# Side-chain substitutions in a minibinder against the manganese transport regulator

Target, the manganese transport regulator: MTFQSLSSNSQDYLKVIWDLQEWTHEPIQPAAIAKRTGMKPSTVSGALGRLVVSGLVQHAPYGAVTLTERGERYAVKMVRRHRLLELFLVNTLGYQWDEVHDEADSLEHAVSDMMIERIDVVLGHPTKDPHGDPIPGENGEMSEVHSVLLSDARQGSVVRIDRVNDEDPDLLRYLDSEGFGIGKDVRIGAISRYAASMSLSLVDGPEDAAPMALGVKAARQIRVVPLPSEDGGPSSESESGAPSNPGQ

Starting minibinder: MTKKEEEQEKMFKFLMLLLKAAKKQIKKEGPGERAKKVKDFIEENLKDLPPKQRKKVKKAIKKVFKKR

Modelled complex:
């Protein structure tokens, strides 16, 4: 079975499994796939069964769903198509980052490998898409990613926004409206584990700007690169020395 | 259908979908300098299409990117 002989539906499931793995440390369960695709559990179970028979997925009864080596290669092909199309639409047609995901979804099954490689050339061999996602190379190579989830950031630290999950257009619009885009430096304020929220402020923002409150669920959709600790002045938060790493 | 004909049909469909996306954005924001890049990309790929499909895409280009 070749990539070209796979149905669009099978290609979508492989991409979904890959995408889910990028945003969680938890094993991927069929229920997560059903939630992401909007499909009934029985439909998902049938599709996974076919992918197991095809040698693209491993799924023991009641166990996690994983991609085989071949399944991963095919998933990465779809990911490359999607991310190049997103960047192409933004750069050449002015799509907004909250609009582009659905349009790329509609195009990715119609595009050939030859056309994708021509798009890659026109874009200058990009390594990142509009959401900060790494674009796999022609042979499936990925840049090494040294980011962590925003939900795991320490109170008082400064982080740089590296990626935002493109599956929630309302979150993308909200971040854009508050000035929290890719490459922005953000100070982590109060974190309430019981209330499942955190307070964020832009390092380069207005001094009188109110911090943005963000729920932990939304913070799990954002990846950041921790920046080196520096004393930002006489703040008590920055005077705590070498703070303990909670969760280590 | 031959393999070449299948590839040409897939290319034709993709270019027409891309023109539809371009039309939507031009209607929303005007033609702008960015739209030129998409037009040039589509035109560069016309040579790989059969004559009938090429004429259809050229006609669609004129309709999408027409000047007053």
């Amino acid at each position: 079975m070749t990539f070209q002989s796979l149905s669009s539906n099978s290609q979508d499931y492989l991409k979904v499994i890959w995408d889910l793995q990028e945003w969680t440390h938890e094993p991927i369960q069929p229920a997560a796939i059903a939630k992401r695709t909007g499909m009934k559990p029985s439909t998902v179970s049938g599709a996974l069964g076919r992918l197991v028979v095809s040698g693209l997925v491993q799924h023991a009864p009641y166990g996690a769903v994983t991609l085989t080596e071949r399944g991963e290669r095919y998933a990465v092909k779809m990911v490359r198509r999607h991310r190049l199309l997103e960047l192409f639409l933004v750069n050449t047609l002015g799509y907004q980052w909250d609009e582009v995901h659905d349009e790329a979804d509609s195009l990715e099954h119609a595009v050939s490998d030859m056309m994708i490689e021509r798009i890659d050339v026109v874009l200058g061999h990009p390594t990142k898409d509009p959401h900060g996602d790494p674009i796999p190379g022609e042979n499936g190579e990925m840049s090494e990613v040294h980011s962590v989830l925003l939900s795991d950031a320490r109170q008082g630290s400064v982080v740089r926004i590296d990626r935002v999950n493109d599956e929630d257009p309302d979150l993308l619009r909200y971040l854009d409206s508050e000035g929290f885009g890719i490459g922005k430096d953000v100070r982590i304020g109060a974190i309430s584990r019981y209330a499942a929220s955190m307070s964020l402020s832009l390092v380069d923002g207005p001094e009188d700007a109110a911090p943005m409150a963000l729920g932990v669920k939304a913070a799990r959709q954002i990846r950041v690169v921790p920046l080196p600790s520096e004393d930002g002045g006489p703040s008590s938060e920055s005077e705590s020395g070498a703070p303990s790493n909670p969760g280590q | 259908m031959t393999k070449k004909e299948e590839e040409q049909e897939k290319m034709f469909k993709f270019l027409m979908l891309l023109l539809k996306a371009a039309k939507k954005q031009i209607k929303k924001e005007g033609p702008g300098e960015r739209a030129k890049k998409v037009k040039d990309f589509i035109e560069e790929n016309l040579k790989d299409l059969p004559p009938k499909q090429r004429k259809k895409v050229k006609k669609a280009i004129k309709k999408v990117f027409k000047k007053r």

All structures and binding effects described here are computed predictions, and none has been measured.

## 1. L17I/R34Q

Predicted affinity falls with L17I/R34Q relative to the starting design, which remains the baseline. On the binder's first helix, Ile17 lies against target Leu107, as leucine does. On the second, Gln34 keeps the arginine's contact with target Thr92 but exchanges Gly94 for Asn91. Elsewhere, binder Glu7 gains a hydrogen bond to target Ser112, while binder Phe14 leaves target Ala110 and binder Lys24 loses its salt bridge to target Glu103. These indirect losses may matter more than either local change.

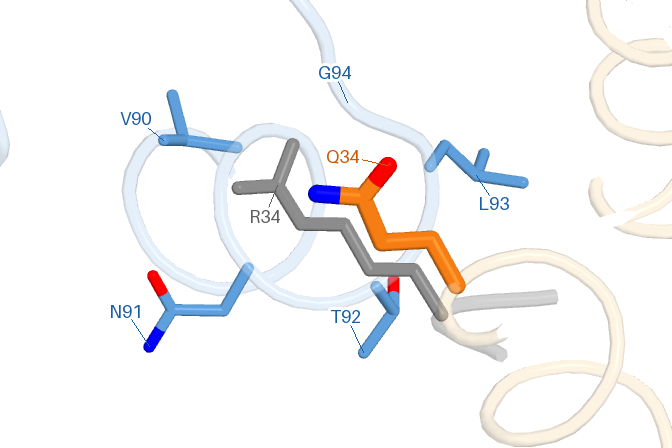
R34Q beside target residues Val90 to Gly94, with the old side chain in gray, the new one in orange and the target's residues in blue. These views use one predicted model apiece and draw its polar contacts as dashes; some don't hold up in repeat predictions, and the text doesn't count them.

## 2. K10Y/F41L

K10Y/F41L is predicted to be severely damaging, and the binder can no longer be placed reliably on the target. In the baseline, binder Lys10 touches target Ala110 and Ser112, close to the similarly charged Arg81. Binder Phe41 covers a largely nonpolar patch formed by target Phe88, Met115, Arg118, Ile119 and Val122. Tyrosine removes the possible repulsion but adds a rigid ring, while leucine may be too small for the patch. Either could be responsible.

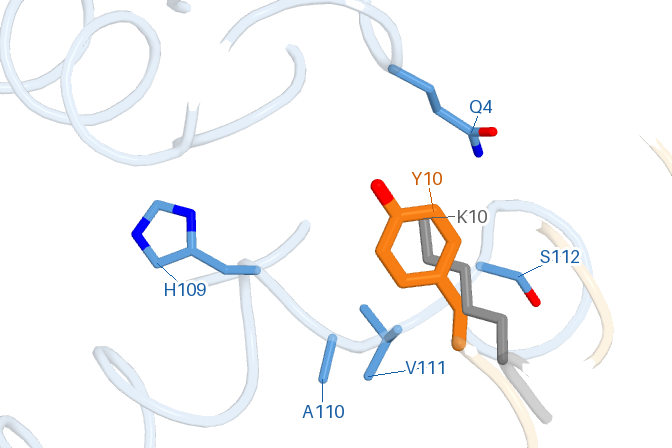
K10Y with target Gln4, His109, Ala110, Val111 and Ser112.

## 3. A21G/Q25R

With A21G/Q25R, predicted affinity falls sharply. Binder Ala21 only grazes target Leu93, Tyr95 and Glu103, and glycine makes no lasting contact. Arg25 preserves the glutamine's hydrogen bond to the backbone of target Leu93 but gives up its packing against Leu93 and Tyr95. The salt bridges from binder Lys24 and Lys28 to target Glu103 and Glu99 also disappear. Glycine tends to destabilize helices, so this stretch may have loosened as a whole.

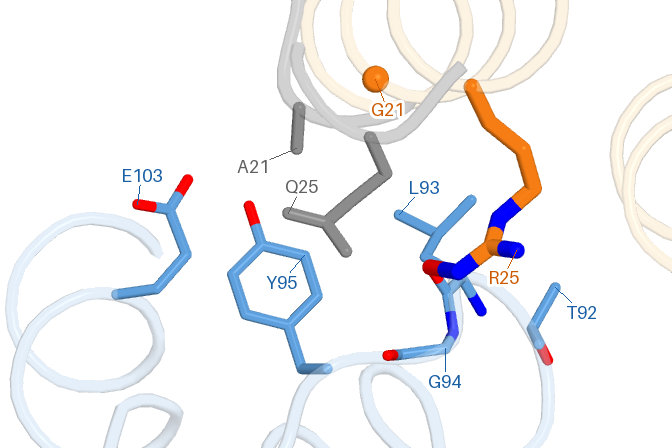
Q25R and A21G with target Thr92, Leu93, Gly94, Tyr95 and Glu103.

## 4. R34K/F41W

R34K/F41W is predicted to be advantageous, and this design becomes the baseline. Binder Trp41 meets the same target residues as phenylalanine, and its larger ring plausibly covers them more fully. Binder Lys34 hydrogen-bonds to the backbone of target Val90 and rests on Asn91 and Thr92. Binder Glu7 also engages target Ser112 and Met114, although binder Lys10 and Asn45 lose their packing on target Ala110 and Met115, respectively. The gain cannot be divided between the two substitutions.

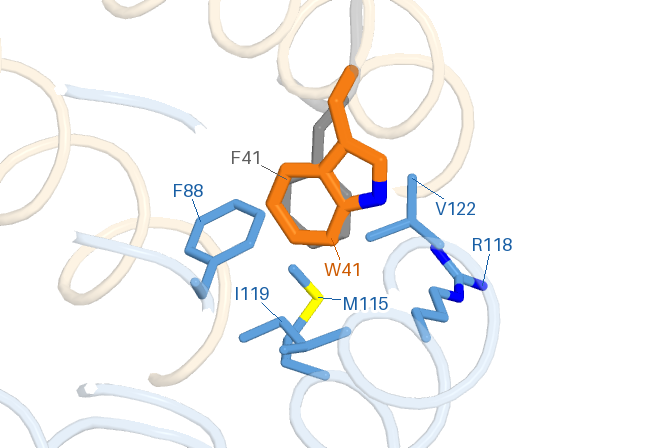
F41W with target Phe88, Met115, Arg118, Ile119 and Val122.

## 5. A21K/Q25L

A large fall in predicted affinity follows A21K/Q25L. In the new baseline, binder Ala21 touches target Glu103 and makes a backbone hydrogen bond to Tyr95. Lys21 instead forms a salt bridge with Glu103 and reaches Leu107, but binder Lys24 and Lys28 both lose their salt bridges. Leu25 lies against target Leu93, yet its nonpolar side chain cannot reproduce the glutamine's hydrogen bond. The new charge pair seems to come at the cost of an established polar network.

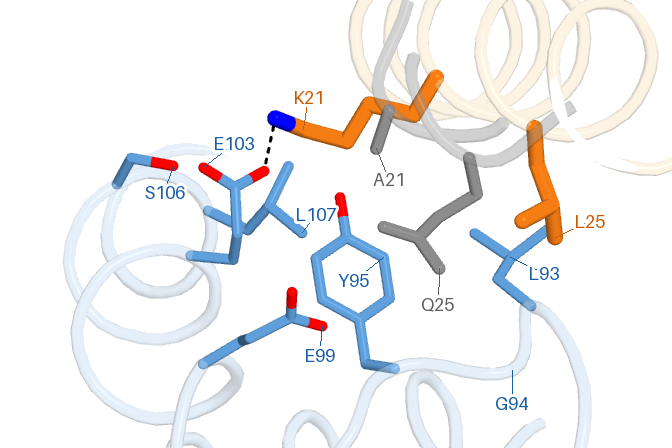
A21K and Q25L with target Leu93, Tyr95, Glu99, Glu103 and Leu107.

## 6. A22L/E29Y

The A22L/E29Y design has lower predicted affinity than the baseline. Binder Leu22 touches target Leu93, as alanine does, and neither residue at binder position 29 holds a contact with the target. The added bulk thus finds no new partner, and binder Lys34 loses its hydrogen bond to target Val90. Crowding is possible, but the contacts offer no clear explanation.

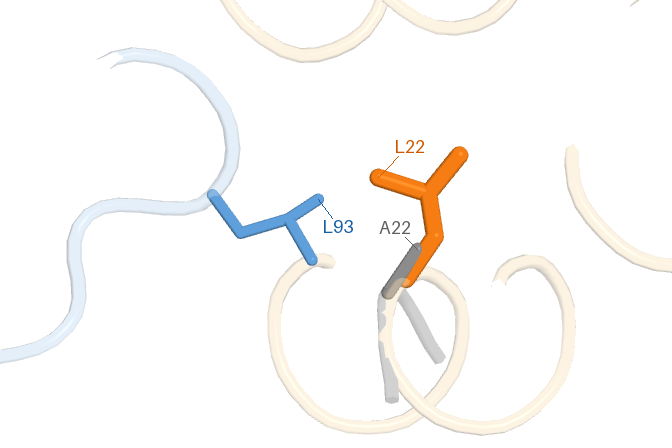
A22L next to target Leu93.

## 7. E7S/K34L

For E7S/K34L, the predicted effect is strongly damaging. Binder Ser7 loses the glutamate's hydrogen bond to target Ser112 and its contact with Met114. Binder Leu34 keeps only target Thr92, giving up Asn91 and the hydrogen bond to the Val90 backbone. A branched hydrocarbon may suit this polar helix end poorly, although the simultaneous change at position 7 leaves the cause open. Renewed contact between binder Lys10 and target Ala110 does not compensate.

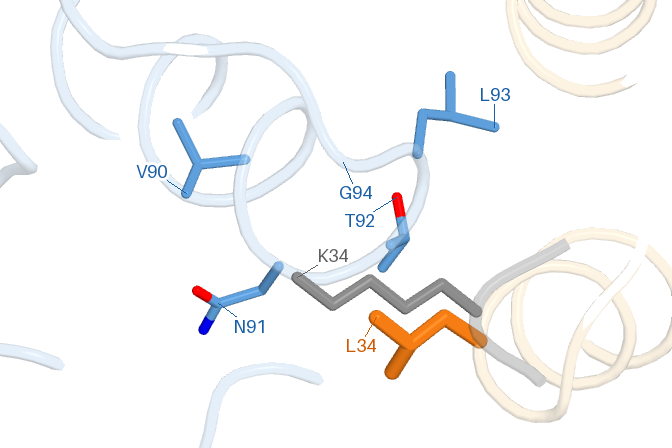
K34L with target Val90, Asn91, Thr92, Leu93 and Gly94.

## 8. E7I/Q25R

Predicted affinity falls with E7I/Q25R. Binder Ile7 merely brushes target Met114 and cannot hydrogen-bond to Ser112. Binder Arg25 appears well accommodated this time: it bonds to the backbones of target Leu93 and Gly94, lies against Leu93 and Tyr95, and forms a salt bridge with Glu99. The cost of ordering a long, flexible side chain may offset these contacts, or the loss may arise at position 7.

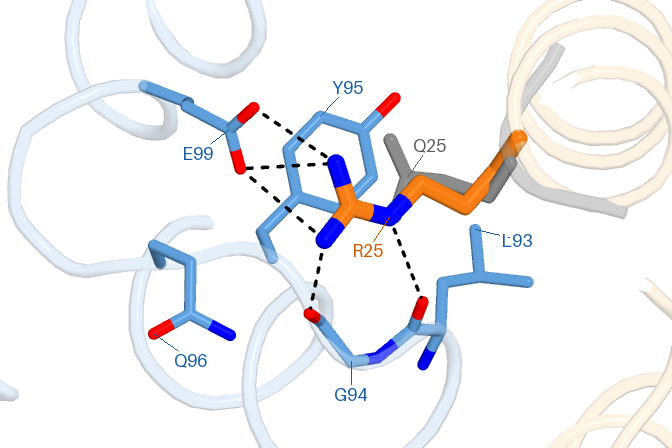
Q25R with target Leu93, Gly94, Tyr95, Gln96 and Glu99.

## 9. K10W/F14Y

K10W/F14Y causes a steep fall in predicted affinity and leaves no dependable model of the complex. Baseline Phe14 of the binder sits among target Leu85, Leu107, Ala110, Val111, Met115 and Ile119, where a tyrosine hydroxyl would probably be buried without a good partner. Tryptophan also replaces the flexible binder Lys10 beside target Ser112. As in design 2, an aromatic residue at position 10 accompanies a large loss, again alongside another plausible cause.

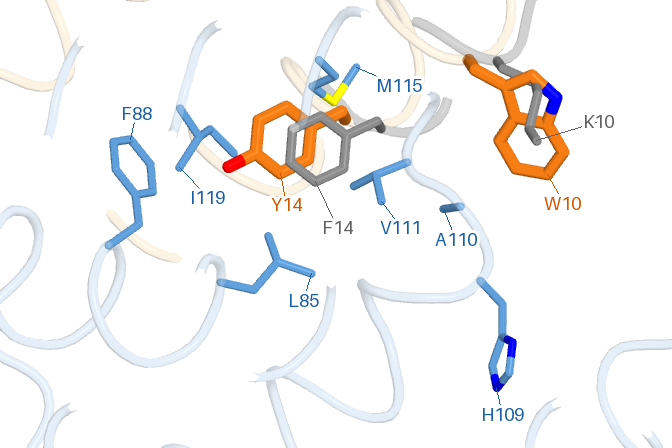
F14Y and K10W with target Leu85, Phe88, Ala110, Val111, Met115 and Ile119.

## 10. A22F/K34N

A22F/K34N is predicted to be damaging. Like leucine before it, binder Phe22 finds no partner beyond target Leu93. Binder Asn34 retains target Thr92, while its hydrogen bond goes to the backbone of Asn91 instead of Val90. Binder Asn45 regains target Met115, and binder Glu7 leaves target Met114. Both designs that enlarge position 22 fare worse, which suggests, without isolating the effect, that alanine is sufficient there.

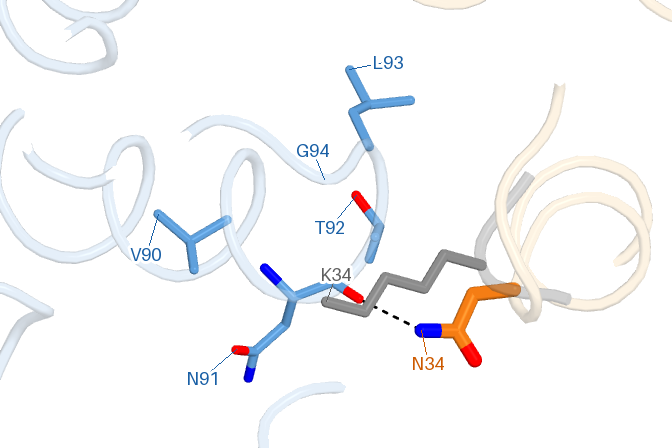
K34N with target Val90, Asn91, Thr92, Leu93 and Gly94.

## 11. E7L/V38A

Predicted affinity rises with E7L/V38A, and both substitutions enter the baseline. Binder Val38 touches target Phe88 and Leu93, whereas Ala38 touches Thr92 and Leu93, and neighboring binder Lys37 now reaches Thr92 as well. Alanine is smaller and favors helices, so it may let the second helix settle against this surface.

Binder Leu7 has no persistent target contact, and binder Lys34 loses its hydrogen bond to target Val90. Neither that bond nor those of Glu7 therefore appears essential, and their loss alone is unlikely to explain designs 6 to 8.

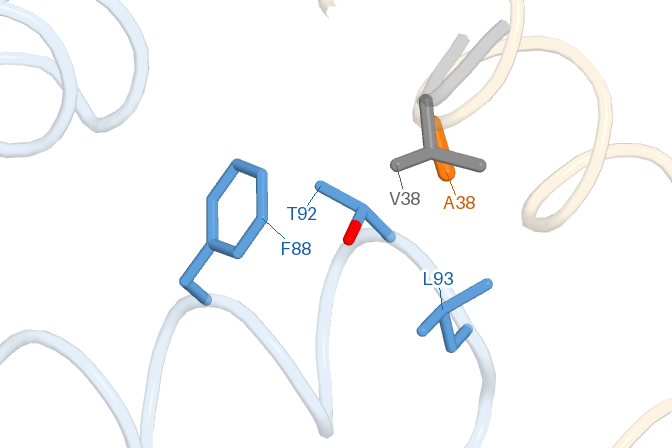
V38A with target Phe88, Thr92 and Leu93.

## 12. A38N/W41F

With A38N/W41F, predicted affinity falls far below the new baseline, and the binder's position becomes uncertain. Asparagine puts a larger, polar group where binder Ala38 meets target Thr92 and Leu93, while phenylalanine shrinks the ring at binder position 41. Since the starting design forms a modelled interface with Phe41, suspicion falls more on Asn38.

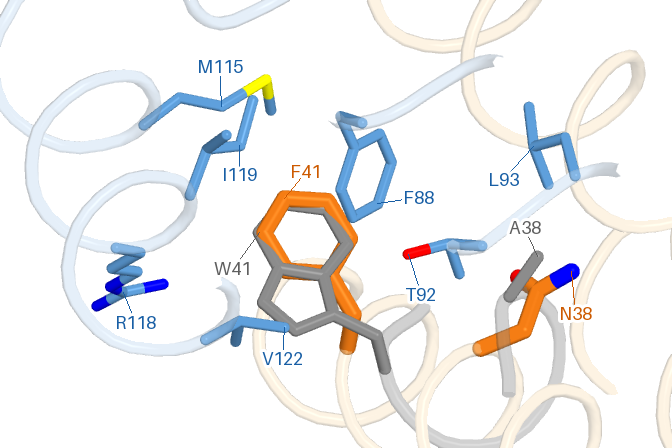
W41F and A38N with target Phe88, Thr92, Leu93, Met115, Arg118, Ile119 and Val122.

## 13. F14I/K24N

The predicted damage from F14I/K24N is severe, and no reliable binding arrangement emerges. Isoleucine remains hydrophobic but probably cannot fill the space that binder Phe14 occupies among target Leu85, Leu107, Val111, Met115 and Ile119. Neutral Asn24 cannot maintain the lysine's salt bridge to target Glu103. Nonpolar packing and charge pairing are put at risk together, so their shares are unknown.

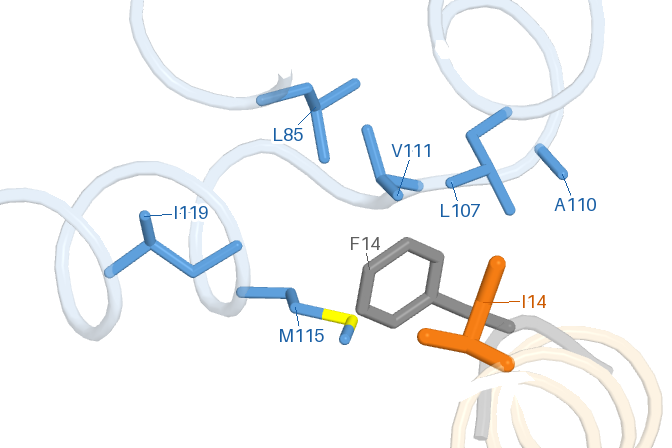
F14I with target Leu85, Leu107, Ala110, Val111, Met115 and Ile119.

## 14. A21L/W41F

A21L/W41F lowers predicted affinity. Binder Phe41 keeps the nonpolar partners of tryptophan but loses target Arg118. Binder Leu21 reaches target Leu107 at the expense of the Glu103 contact and the backbone hydrogen bond to Tyr95. Nearby, binder Ala22 leaves target Leu93 and binder Gln25 loses its baseline hydrogen bond to target Gly94, suggesting that extra bulk displaces this part of the helix. New contacts from binder Leu17 to target Leu107 and binder Lys34 to target Val90 do not make up the difference.

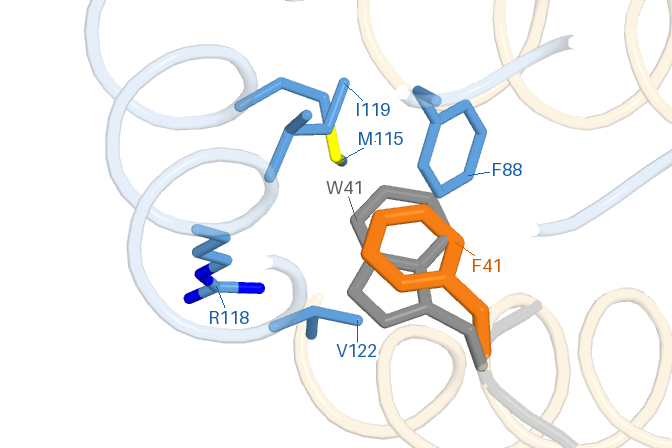
W41F with target Phe88, Met115, Arg118, Ile119 and Val122.

## 15. L18M/Q25Y

L18M/Q25Y is predicted to be highly damaging, to the point that the complex cannot be modelled with confidence. Binder Leu18 rests on target Phe88 in the baseline, and the more flexible methionine may fit less snugly. Tyrosine replaces binder Gln25, which lies against target Leu93 and Tyr95 and bonds to the Gly94 backbone. A bulky ring is unlikely to reproduce that geometry, although either substitution could account for the loss.

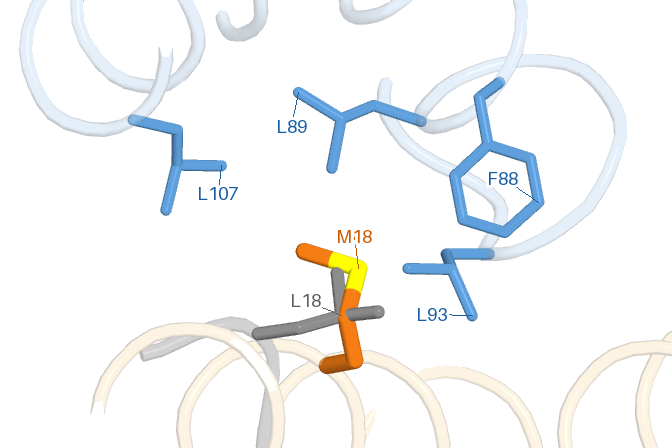
L18M with target Phe88, Leu89, Leu93 and Leu107.

## 16. A38N/L46A

Predicted affinity falls steeply with A38N/L46A, and the binder again lacks a well-defined placement. Binder Leu46 has no regular contact with the target, so any effect of shortening it would probably act through the binder's own fold. Asn38 once more brings an amide to target Thr92 and Leu93, and here the loss occurs even with binder Trp41 intact.

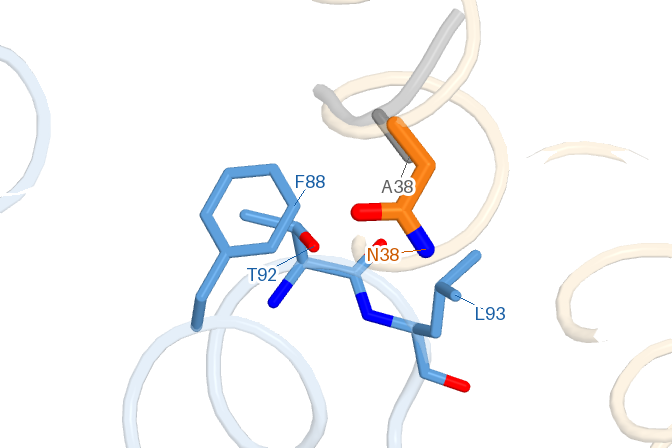
A38N with target Phe88, Thr92 and Leu93, the variant laid onto the earlier design's pose.

## 17. Q25M/A38N

Q25M/A38N brings a large fall in predicted affinity, without a trustworthy model of the interface. Methionine resembles binder Gln25 in length but lacks the amide that bonds to target Gly94. Binder Asn38 has now accompanied the same outcome with three different partner substitutions. Although it is never tested alone, the simplest inference is that it fits poorly against target Thr92 and Leu93.

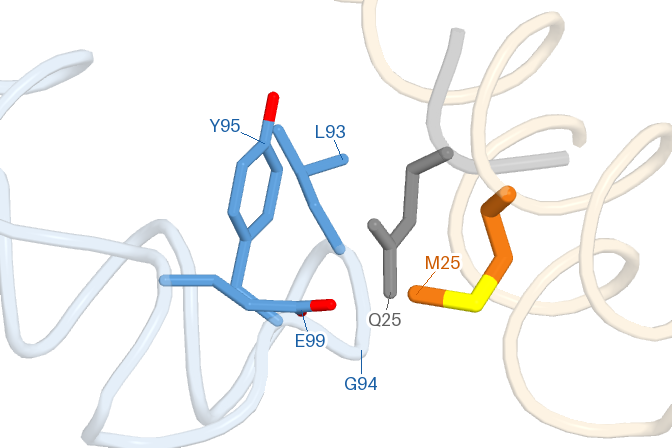
Q25M with target Leu93, Gly94, Tyr95 and Glu99.

## What the target asks of a binder

The best design overall is design 11, which carries E7L/R34K/V38A/F41W. It has higher predicted affinity than the starting minibinder and a confidently modelled interface.

Final sequence: MTKKEELQEKMFKFLMLLLKAAKKQIKKEGPGEKAKKAKDWIEENLKDLPPKQRKKVKKAIKKVFKKR

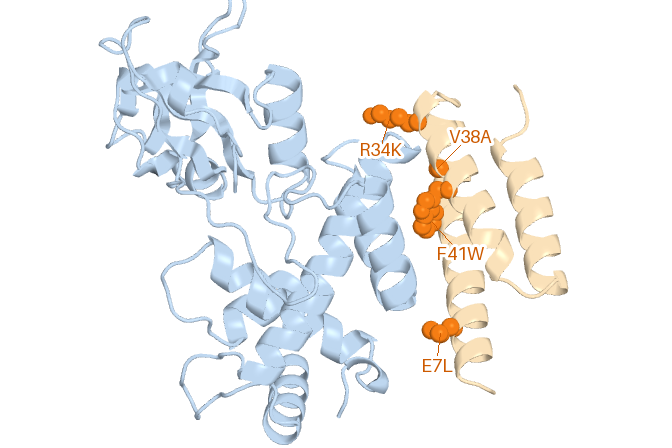
The whole final complex, with the target in pale blue, the binder in pale orange and the side chains that differ from the start as orange spheres.

Because every design changes two residues, preferences at single positions are inferred. The predictions favor a hydrophobic center, with binder Phe14 among target Leu85, Leu107, Val111, Met115 and Ile119, Leu18 on target Phe88, and a large aromatic residue at 41, preferably tryptophan, spanning target Phe88, Met115, Arg118, Ile119 and Val122. Small residues are favored close to the target's Thr92 to Tyr95 stretch, with alanine at binder positions 21, 22 and 38.

Around this center, the predictions favor polar side chains: binder Gln25 bonding to the target backbone, Lys24 and Lys28 pairing with target Glu103 and Glu99, and Asn45 and Asp48 engaging target Arg118. Lysine is retained at binder positions 10 and 34, while position 7 needs no target contact.

The predictions argue against asparagine at 38, glycine or bulky residues at 21, larger residues at 22, aromatic rings at 10, and replacing Phe14 or Gln25. An added salt bridge or hydrogen bond does not by itself raise predicted affinity, and must be weighed against what the rest of the interface loses.